The target was an Hpt domain-containing protein from Bacteroidota; Hpt domains pass phosphate groups along bacterial signalling relays. The starting design was an antibody Fv, one heavy and one light variable domain. Both the structures and the binding outcomes described here were computed by models, and none was measured in a laboratory.

Target sequence: MKGIPDFSYLNEVSGGDYSIMLEFIQIFKEQLPEFVQQLNEAIENKNYQAVAAIAHKAKSTVSIFGMHEWATLLKQVQLDINQGIIPDNLKQMVVDFEKDGFEIIEEAIKYAEKNK

Starting design: VH: QVQLVQSGAEVKKPGSSVKVSCKASGGIFRLFGISWVRQAPGQGLEWMGWILPLFDYTNYAQKFQGRVIITADESSNTAYMELNSLKSEDTAVYYCAKRMYRKLPDGSYRYYRVLDIWGQGTMVTVSS VL: DIVLTQTPLSLPVSLGDQASISCRSSQSILDANGNNQLHWYLQKPGQSPKLLIYKASNRFSGVPDRFSGSGSGTDFTLKISRVEAEDLGVYFCSQWLHYPEITFGAGTKLELK

A model of the two together, with the target as the first chain:
């Protein structure tokens, strides 16, 4: 489903600096469970404007970590909701997002350690 | 040539809210870490919190948690700080300031844990 | 919380004097990469703070070489070899070790005798 991680942007915005990479990774470690909780709550309450807002925020983070397919998917969720279209797989999307997010965090830590 | 230009002075009543803007020109706004720092008359500097637009990520000093909201609008290159439930003790000059970064020859960026460019400040007076 | 203690709080000088300002941290601010995350700012009257020295000893762009910073761990010093009128104002040390929180010293006012 999602592509192989591409850390070129993480490396670009961190200047290859291990300490800065760890700062950005720590931010994602904090954000991922928050995104998941907020998405699940918004979906449960049928608050699709909130879903679109959270998807927009999550897109920023996944873009930094080279999760390009996720960035495209999250953008499409925003666009669909703005047009009055409710994606029919949102609950499964959140499950997949959480799984892939934790995987990329682990890979990003390994990548940062190589640049130590 | 990054510049940070803040909104004008404000006079507020106790219990009200204030929202100060900080418009950036130059640089790449989403890469800025923008802090808000205040200075009461004749006093020192006090960090309130910050936003990193790259992640749309905020963090607040414990003293201000629950009263401060920091946001950014990438379409206008503007950060905002809103302080609620104002008291006379909140009378201060409010500064925005950005985290220092350097663009490297290979096109990447190096960040420093220091504030290099400051806005001109916004005086907020809370009269009781 | 990391507390920065500046001494003196007021430093009267004559133009041409050497000035020395101390900043002491309640705990070491040396990071794992060997960088002291201690910075110095000057705030001239009616102006916003301006960065002088970052990471204890690095002069920021455009800062004259009469300004120098030194120290490591908990004890830091800013020196001005020959004070000029444009150097008058309040000097703050600042630390940013445990991202994201920044703290500042109380300031040292450099003023004419």
């Amino acid at each position: 489903m999602k592509g192989i991680p591409d850390f070129s942007y993480l490396n670009e915005v961190s200047g290859g600096d291990y300490s800065i990479m760890l700062e950005f990774i720590q931010i994602f470690k904090e954000q991922l469970p928050e995104f998941v909780q907020q998405l699940n709550e918004a979906i449960e309450n049928k608050n699709y404007q909130a879903v679109a807002a959270i998807a927009h925020k999550a897109k920023s983070t996944v873009s930094i970590f080279g999760m390009h397919e996720w960035a495209t998917l999250l953008k499409q969720v925003q666009l669909d909701i703005n047009q009055g279209i409710i994606p029919d797989n949102l609950k499964q999307m959140v499950v997949d997002f959480e799984k892939d997010g934790f995987e990329i965090i682990e890979e990003a830590i390994k990548y940062a350690e190589k640049n130590k | 040539q990054v510049q940070l230009v803040q909104s004008g002075a404000e006079v507020k009543k106790p219990g009200s809210s204030v929202k100060v803007s900080c418009k950036a020109s130059g640089g790449i706004f989403r890469l800025f870490g923008i802090s808000w720092v205040r200075q009461a008359p004749g006093q020192g500097l006090e960090w309130m919190g910050w936003i990193l637009p790259l992640f749309d990520y905020t963090n607040y000093a414990q003293k201000f948690q629950g009263r401060v909201i920091i946001t950014a609008d990438e379409s206008s290159n503007t950060a905002y700080m809103e302080l609620n439930s104002l008291k006379s003790e909140d009378t201060a000059v409010y500064y925005c300031a950005k985290r220092m970064y350097r663009k490297l020859p290979d096109g990447s960026y190096r960040y420093y844990r220091v504030l290099d460019i400051w806005g001109q400040g916004t005086m907020v007076t809370v009269s009781s | 919380d990391i507390v920065l203690t500046q001494t003196p709080l007021s430093l009267p000088v004559s133009l041409g004097d050497q000035a020395s300002i101390s900043c002491r941290s309640s705990q070491s601010i040396l990071d794992a990469n060997g960088n002291n995350q201690l910075h110095w700012y000057l705030q001239k009257p009616g102006q916003s703070p301006k960065l002088l020295i970052y990471k204890a000893s690095n002069r920021f762009s455009g800062v004259p070489d009469r300004f120098s910073g030194s120290g490591s761990g908990t004890d830091f010093t800013l020196k001005i070899s020959r004070v000029e009128a444009e150097d008058l104002g309040v000097y703050f040390c600042s630390q940013w070790l445990h991202y994201p929180e920044i703290t500042f010293g109380a300031g040292t006012k450099l003023e004419l005798k």

Residues are counted sequentially along each chain, not by an antibody numbering scheme.

The starting design sat on a largely helical face of the target. In heavy CDR-H2, F55 filled a pocket formed by target F24, I27, T61, I64 and F65, while its backbone hydrogen-bonded to target Q31. Beside it, heavy L52 touched target F24, L54 touched V13 and I64, D56 lay against K57, and Y57 met I27 and E30, with a hydrogen bond to E30. From CDR-H3, heavy R99 and R113 formed salt bridges with target E23, R113 also hydrogen-bonded to S19, and Y111 covered I20. The backbone of heavy Y109 bonded to the backbone of target E12 and G15, next to a contact between heavy S108 and E12. Heavy R30 hydrogen-bonded to target Y9, and light Y99 leaned on E23. This design was the first reference.

## Candidate 1: heavy L52E, D56Y and Y109F

In terms of binding the target, the heavy-chain mutations L52E, D56Y and Y109F together presumably made the binder inferior to the reference, which stayed unchanged. In CDR-H2, L52 had rested on target F24; E52 kept only slight contact with F24 and I27. Y56 still covered target K57 and added S60. In CDR-H3, F109 kept both backbone hydrogen bonds, to target E12 and G15. A charged glutamate is a poor partner for a greasy phenylalanine, so L52E may have contributed, but the three mutations were not tested apart.

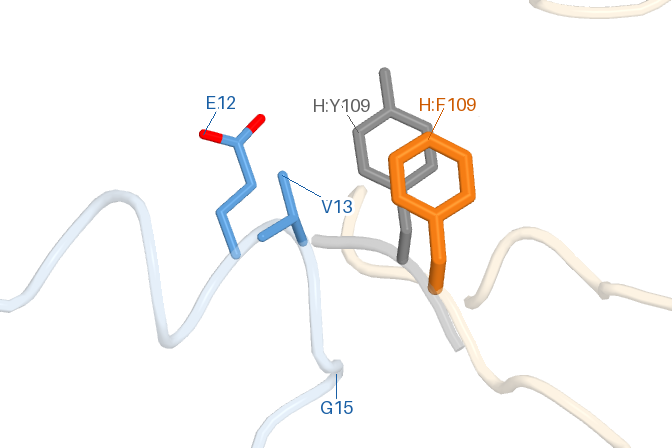
Heavy Y109F beside target E12, V13 and G15, with the old side chain in gray, the new one in orange and the target's residues in blue. These views use one predicted model apiece and draw its polar contacts as dashes; the text goes by what most predictions agree on, which may be fewer bonds.

## Candidate 2: light H98K

The variant carried H98K in CDR-L3 of the light chain; its predicted affinity was matched to that of the reference, which was kept. Neither H98 nor K98 held a lasting contact with the target. The likeliest reading is that this side chain sat too far from the surface for its added charge to matter much.

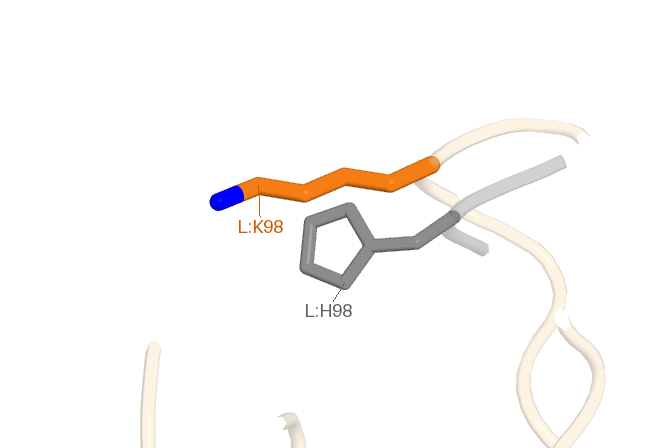
Light H98K, with no target residue close enough to be drawn.

## Candidate 3: light E101D

Incorporating E101D, also in light CDR-L3, was predicted not to alter affinity, and the reference again stood. Glutamate and aspartate carry the same negative charge and differ by a single carbon in length. Neither settled against the target, so a change this small probably had nothing to act on.

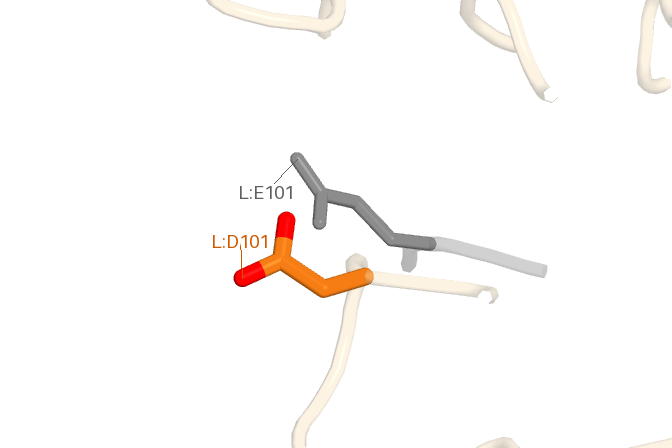
Light E101D, with no target residue close enough to be drawn.

## Candidate 4: light N33V

The thing to know about N33V, in light CDR-L1, is that it was predicted to weaken the interaction with the target; the reference was retained. N33 had lightly brushed target D17 and S19, both polar. V33 lost those touches and grazed Y18 instead. Valine's side chain cannot hydrogen-bond, which probably made it a poorer neighbour for this polar patch.

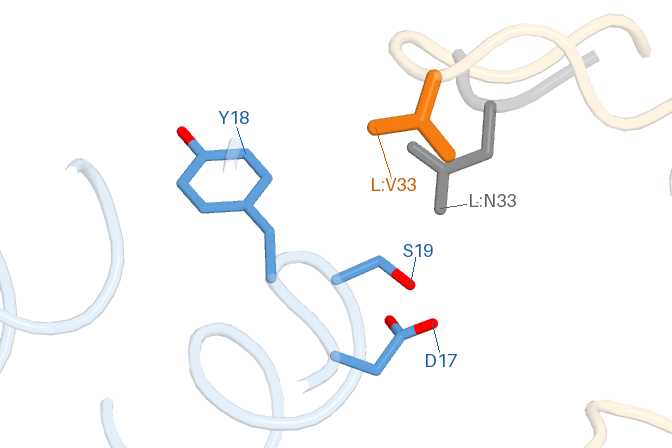
Light N33V near target D17, Y18 and S19.

## Candidate 5: heavy R99L

In terms of binding the target, R99L in heavy CDR-H3 presumably made the binder far inferior to the reference, which did not change. R99 had formed a salt bridge with target E23. With L99, the model could not place the binder on the target with any confidence, so no new contacts can be trusted. Leucine is uncharged and cannot replace that salt bridge, a loss that probably mattered.

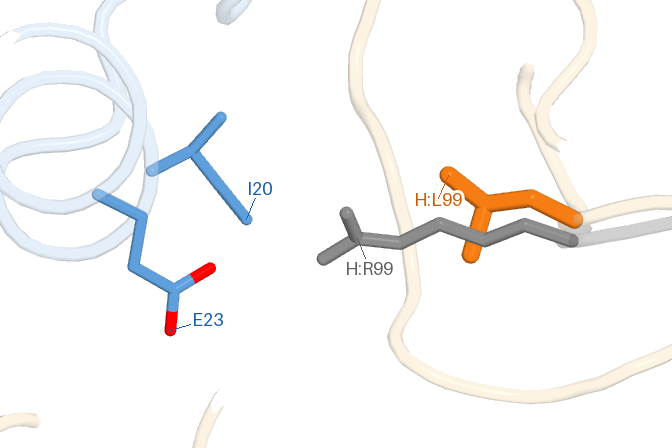
Heavy R99L near target I20 and E23.

## Candidate 6: heavy Y57D

The variant carried Y57D in heavy CDR-H2; its predicted affinity was greatly decreased relative to the reference, which remained in place. Y57 had lain against target I27 and E30 and hydrogen-bonded to E30. D57 kept only the contact with I27. Aspartate is small and negatively charged, so it gave up the aromatic surface and probably was repelled by the like charge of E30.

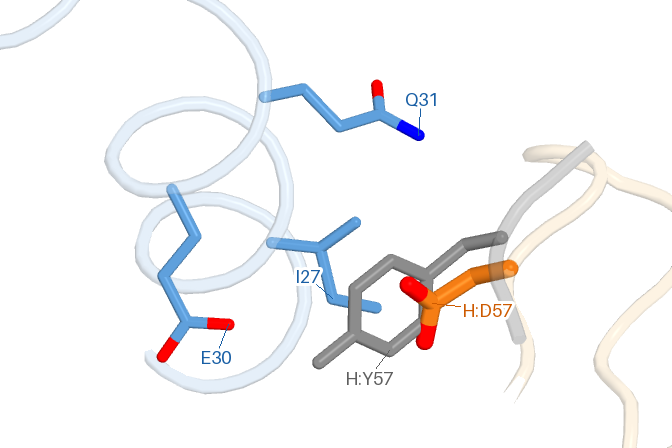
Heavy Y57D near target I27, E30 and Q31.

## Candidate 7: heavy R99K

Incorporating R99K, in heavy CDR-H3, was predicted to reduce affinity severely, and the reference was left as it was. The arginine's salt bridge with target E23 was again the contact at stake. Lysine is also positively charged, yet the model found no reliable placement for this variant either. Positive charge alone was therefore apparently not enough here. Without a trustworthy pose, the contacts cannot show what lysine lacked.

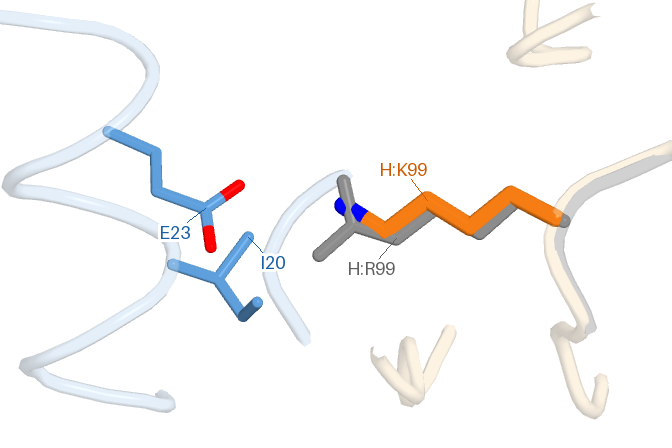
Heavy R99K laid onto the earlier design's pose, near target I20 and E23.

## Candidate 8: heavy M100R

The thing to know about M100R, in heavy CDR-H3, is that it was predicted to strengthen the interaction with the target. R100 was carried forward into a new reference. Neither the methionine nor the arginine made a lasting contact, so the contacts do not explain the gain. The target face has several acidic residues, including E12, D17 and E23, and an extra positive charge may have helped from a distance, but that is only a possibility.

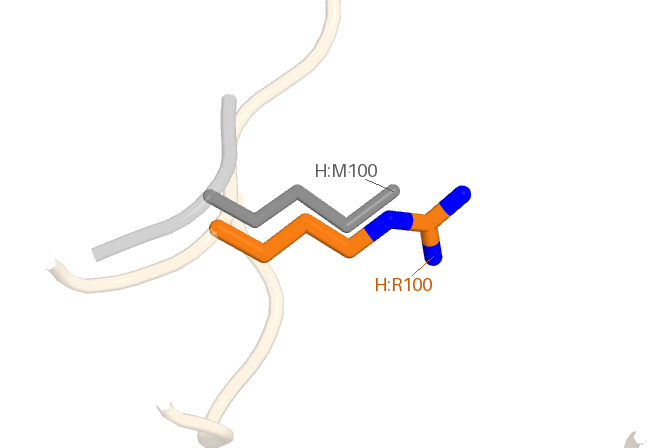
Heavy M100R, with no target residue close enough to be drawn.

## Candidate 9: heavy F55W

In terms of binding the target, F55W in heavy CDR-H2 presumably made the binder far inferior to the reference, so the version with R100 and F55 was kept. F55 had filled the pocket between target F24, I27, T61, I64 and F65, with its backbone bonded to Q31. W55 still met F24, I27 and I64, but lost T61, F65 and the backbone hydrogen bond. Tryptophan is larger than phenylalanine and probably fitted this pocket poorly.

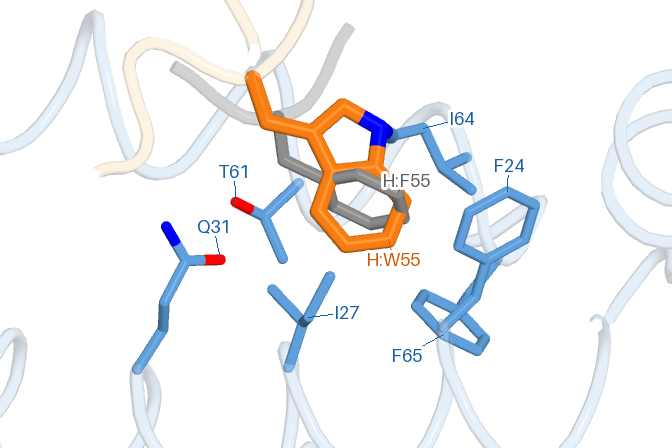
Heavy F55W near target F24, I27, Q31, T61, I64 and F65.

## Candidate 10: heavy F55L, G107D and Y109R

The variant combined F55L in heavy CDR-H2 with G107D and Y109R in CDR-H3; its predicted affinity was decreased relative to the reference, which was not replaced. L55 kept the backbone bond to target Q31 and most of the pocket, gaining S60 but losing F65. D107, like G107, only skimmed E12, and R109 preserved the backbone bonds to E12 and G15. Elsewhere, heavy R113 gained contact with E23 while L54 lost V13. Placing a negative aspartate near negative E12 may have hurt, but the trial cannot separate the three mutations.

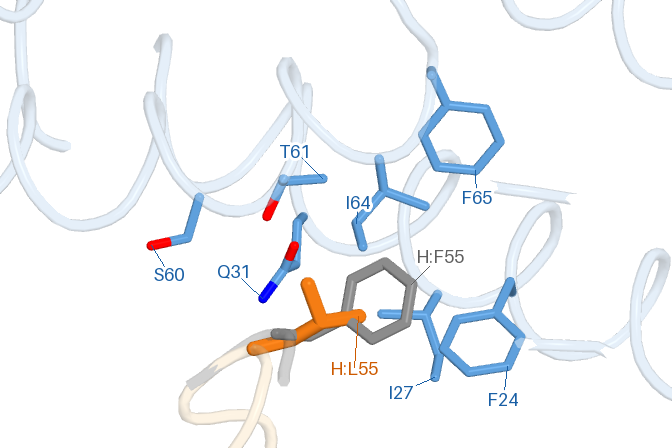
Heavy F55L near target F24, I27, Q31, S60, T61, I64 and F65.

## Candidate 11: heavy L54F, D56Y and Y111W

Incorporating L54F and D56Y in heavy CDR-H2 together with Y111W in CDR-H3 was predicted to reduce affinity, and the reference held. On paper the contacts grew. F54 kept target V13 and I64 and added Y9. Y56 covered K57 and S60 and hydrogen-bonded to H56. W111 stayed on I20 and F24, and its side chain bonded to the backbone of V13. The contacts therefore do not explain the decline. All three new side chains were bulkier, so crowding is possible, but no single mutation can be blamed.

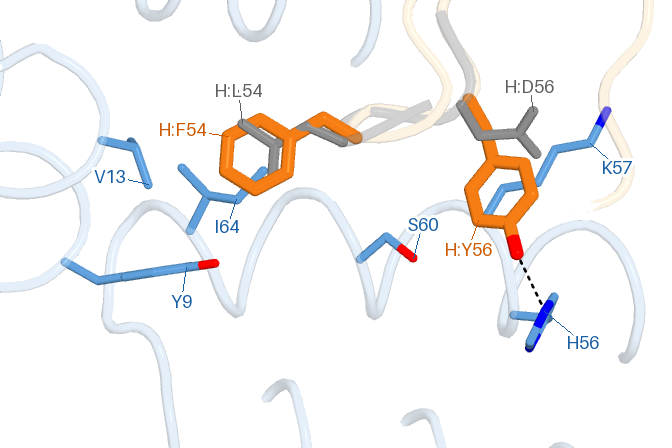
Heavy L54F and D56Y near target Y9, V13, H56, K57, S60 and I64.

## Candidate 12: heavy K103R

The thing to know about K103R, in heavy CDR-H3, is that it was predicted to leave the interaction with the target alone; the reference was unchanged. Neither side chain held a lasting contact. Lysine and arginine are both positively charged, so the swap probably altered little that the target could sense.

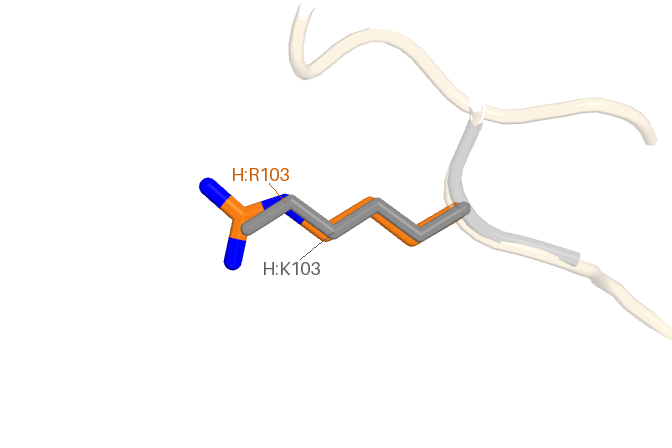
Heavy K103R, with no target residue close enough to be drawn.

## Candidate 13: heavy Y111I

In terms of binding the target, Y111I in heavy CDR-H3 presumably made the binder superior to the reference, and I111 joined R100 in a new one. Y111 had covered target I20 and F24; the smaller I111 kept only I20. Meanwhile heavy L54 gained F24, and light A32 gained Y18. Isoleucine is still hydrophobic and suits I20, so the gain may reflect that retained contact together with the new ones nearby.

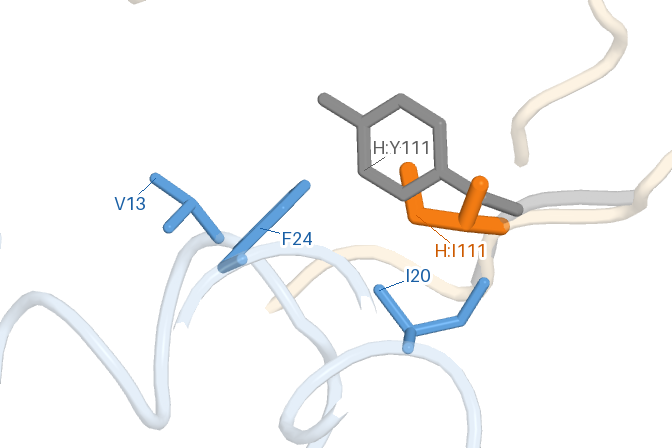
Heavy Y111I near target V13, I20 and F24.

## Candidate 14: heavy P53L, D56W and I111Y

The variant combined P53L and D56W in heavy CDR-H2 with I111Y in CDR-H3; its predicted affinity was increased relative to the reference, and all three mutations were carried forward. L53, like P53, made no lasting contact. W56 lay on target K57, as D56 had. Y111 regained F24 while keeping I20, and light N33 gained contact with S19. The restored aromatic ring offered more surface to F24, which may have helped, but the trial does not show which mutation mattered.

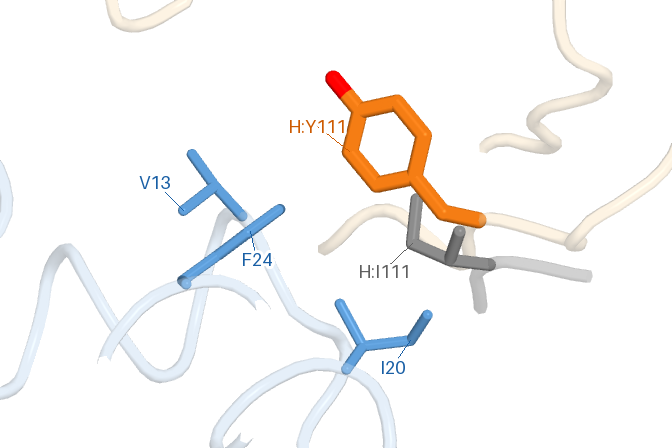
Heavy I111Y near target V13, I20 and F24.

## What the target wants from a binder

The last reference was the overall best, predicted to bind far better than the starting design. It differed from the start by heavy P53L, D56W and M100R, with Y111 restored.

Best design: VH: QVQLVQSGAEVKKPGSSVKVSCKASGGIFRLFGISWVRQAPGQGLEWMGWILLLFWYTNYAQKFQGRVIITADESSNTAYMELNSLKSEDTAVYYCAKRRYRKLPDGSYRYYRVLDIWGQGTMVTVSS VL: DIVLTQTPLSLPVSLGDQASISCRSSQSILDANGNNQLHWYLQKPGQSPKLLIYKASNRFSGVPDRFSGSGSGTDFTLKISRVEAEDLGVYFCSQWLHYPEITFGAGTKLELK

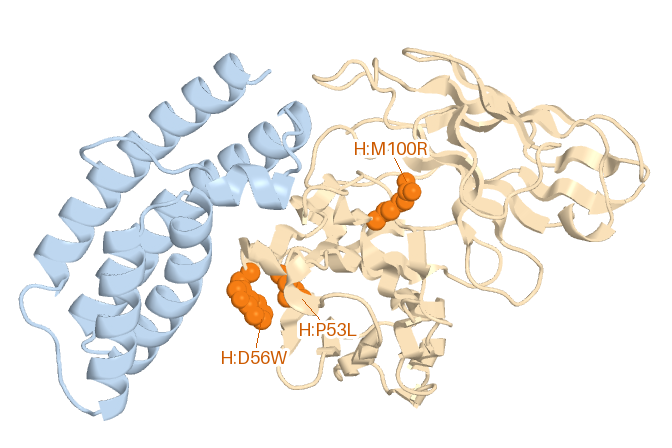
The whole complex, with the target in pale blue, the binder in pale orange and the side chains that differ from the start as orange spheres.

The predictions favor a binder that fills the pocket around target F24, I27, T61, I64 and F65 with phenylalanine at heavy 55. Tryptophan there was predicted to be far worse, and leucine appeared only in a losing combination. Heavy 57 should stay tyrosine, which reaches I27 and E30; an acidic residue is to be avoided. Heavy 99 calls for arginine opposite E23, since neither leucine nor lysine sufficed.

Heavy 111 needs a hydrophobic side chain over I20. Tyrosine and isoleucine both appeared in improved designs, while tryptophan was seen only in a losing combination. At heavy 56, tryptophan over K57 belonged to a winning combination and tyrosine to two losing ones, so the preference is suggestive, not proven. Glutamate at heavy 52, near F24, carries similar doubt. Light 33 favors polar asparagine over valine beside D17 and S19.

Away from direct contact, arginine at heavy 100 was predicted to help for reasons the contacts do not show, whereas heavy 103 and light 98 and 101 tolerated the changes tried. Overall, the predictions favor hydrophobic side chains against the greasy pocket, well-placed arginine against the acidic residues, and no added negative charge near E12, E23 or E30.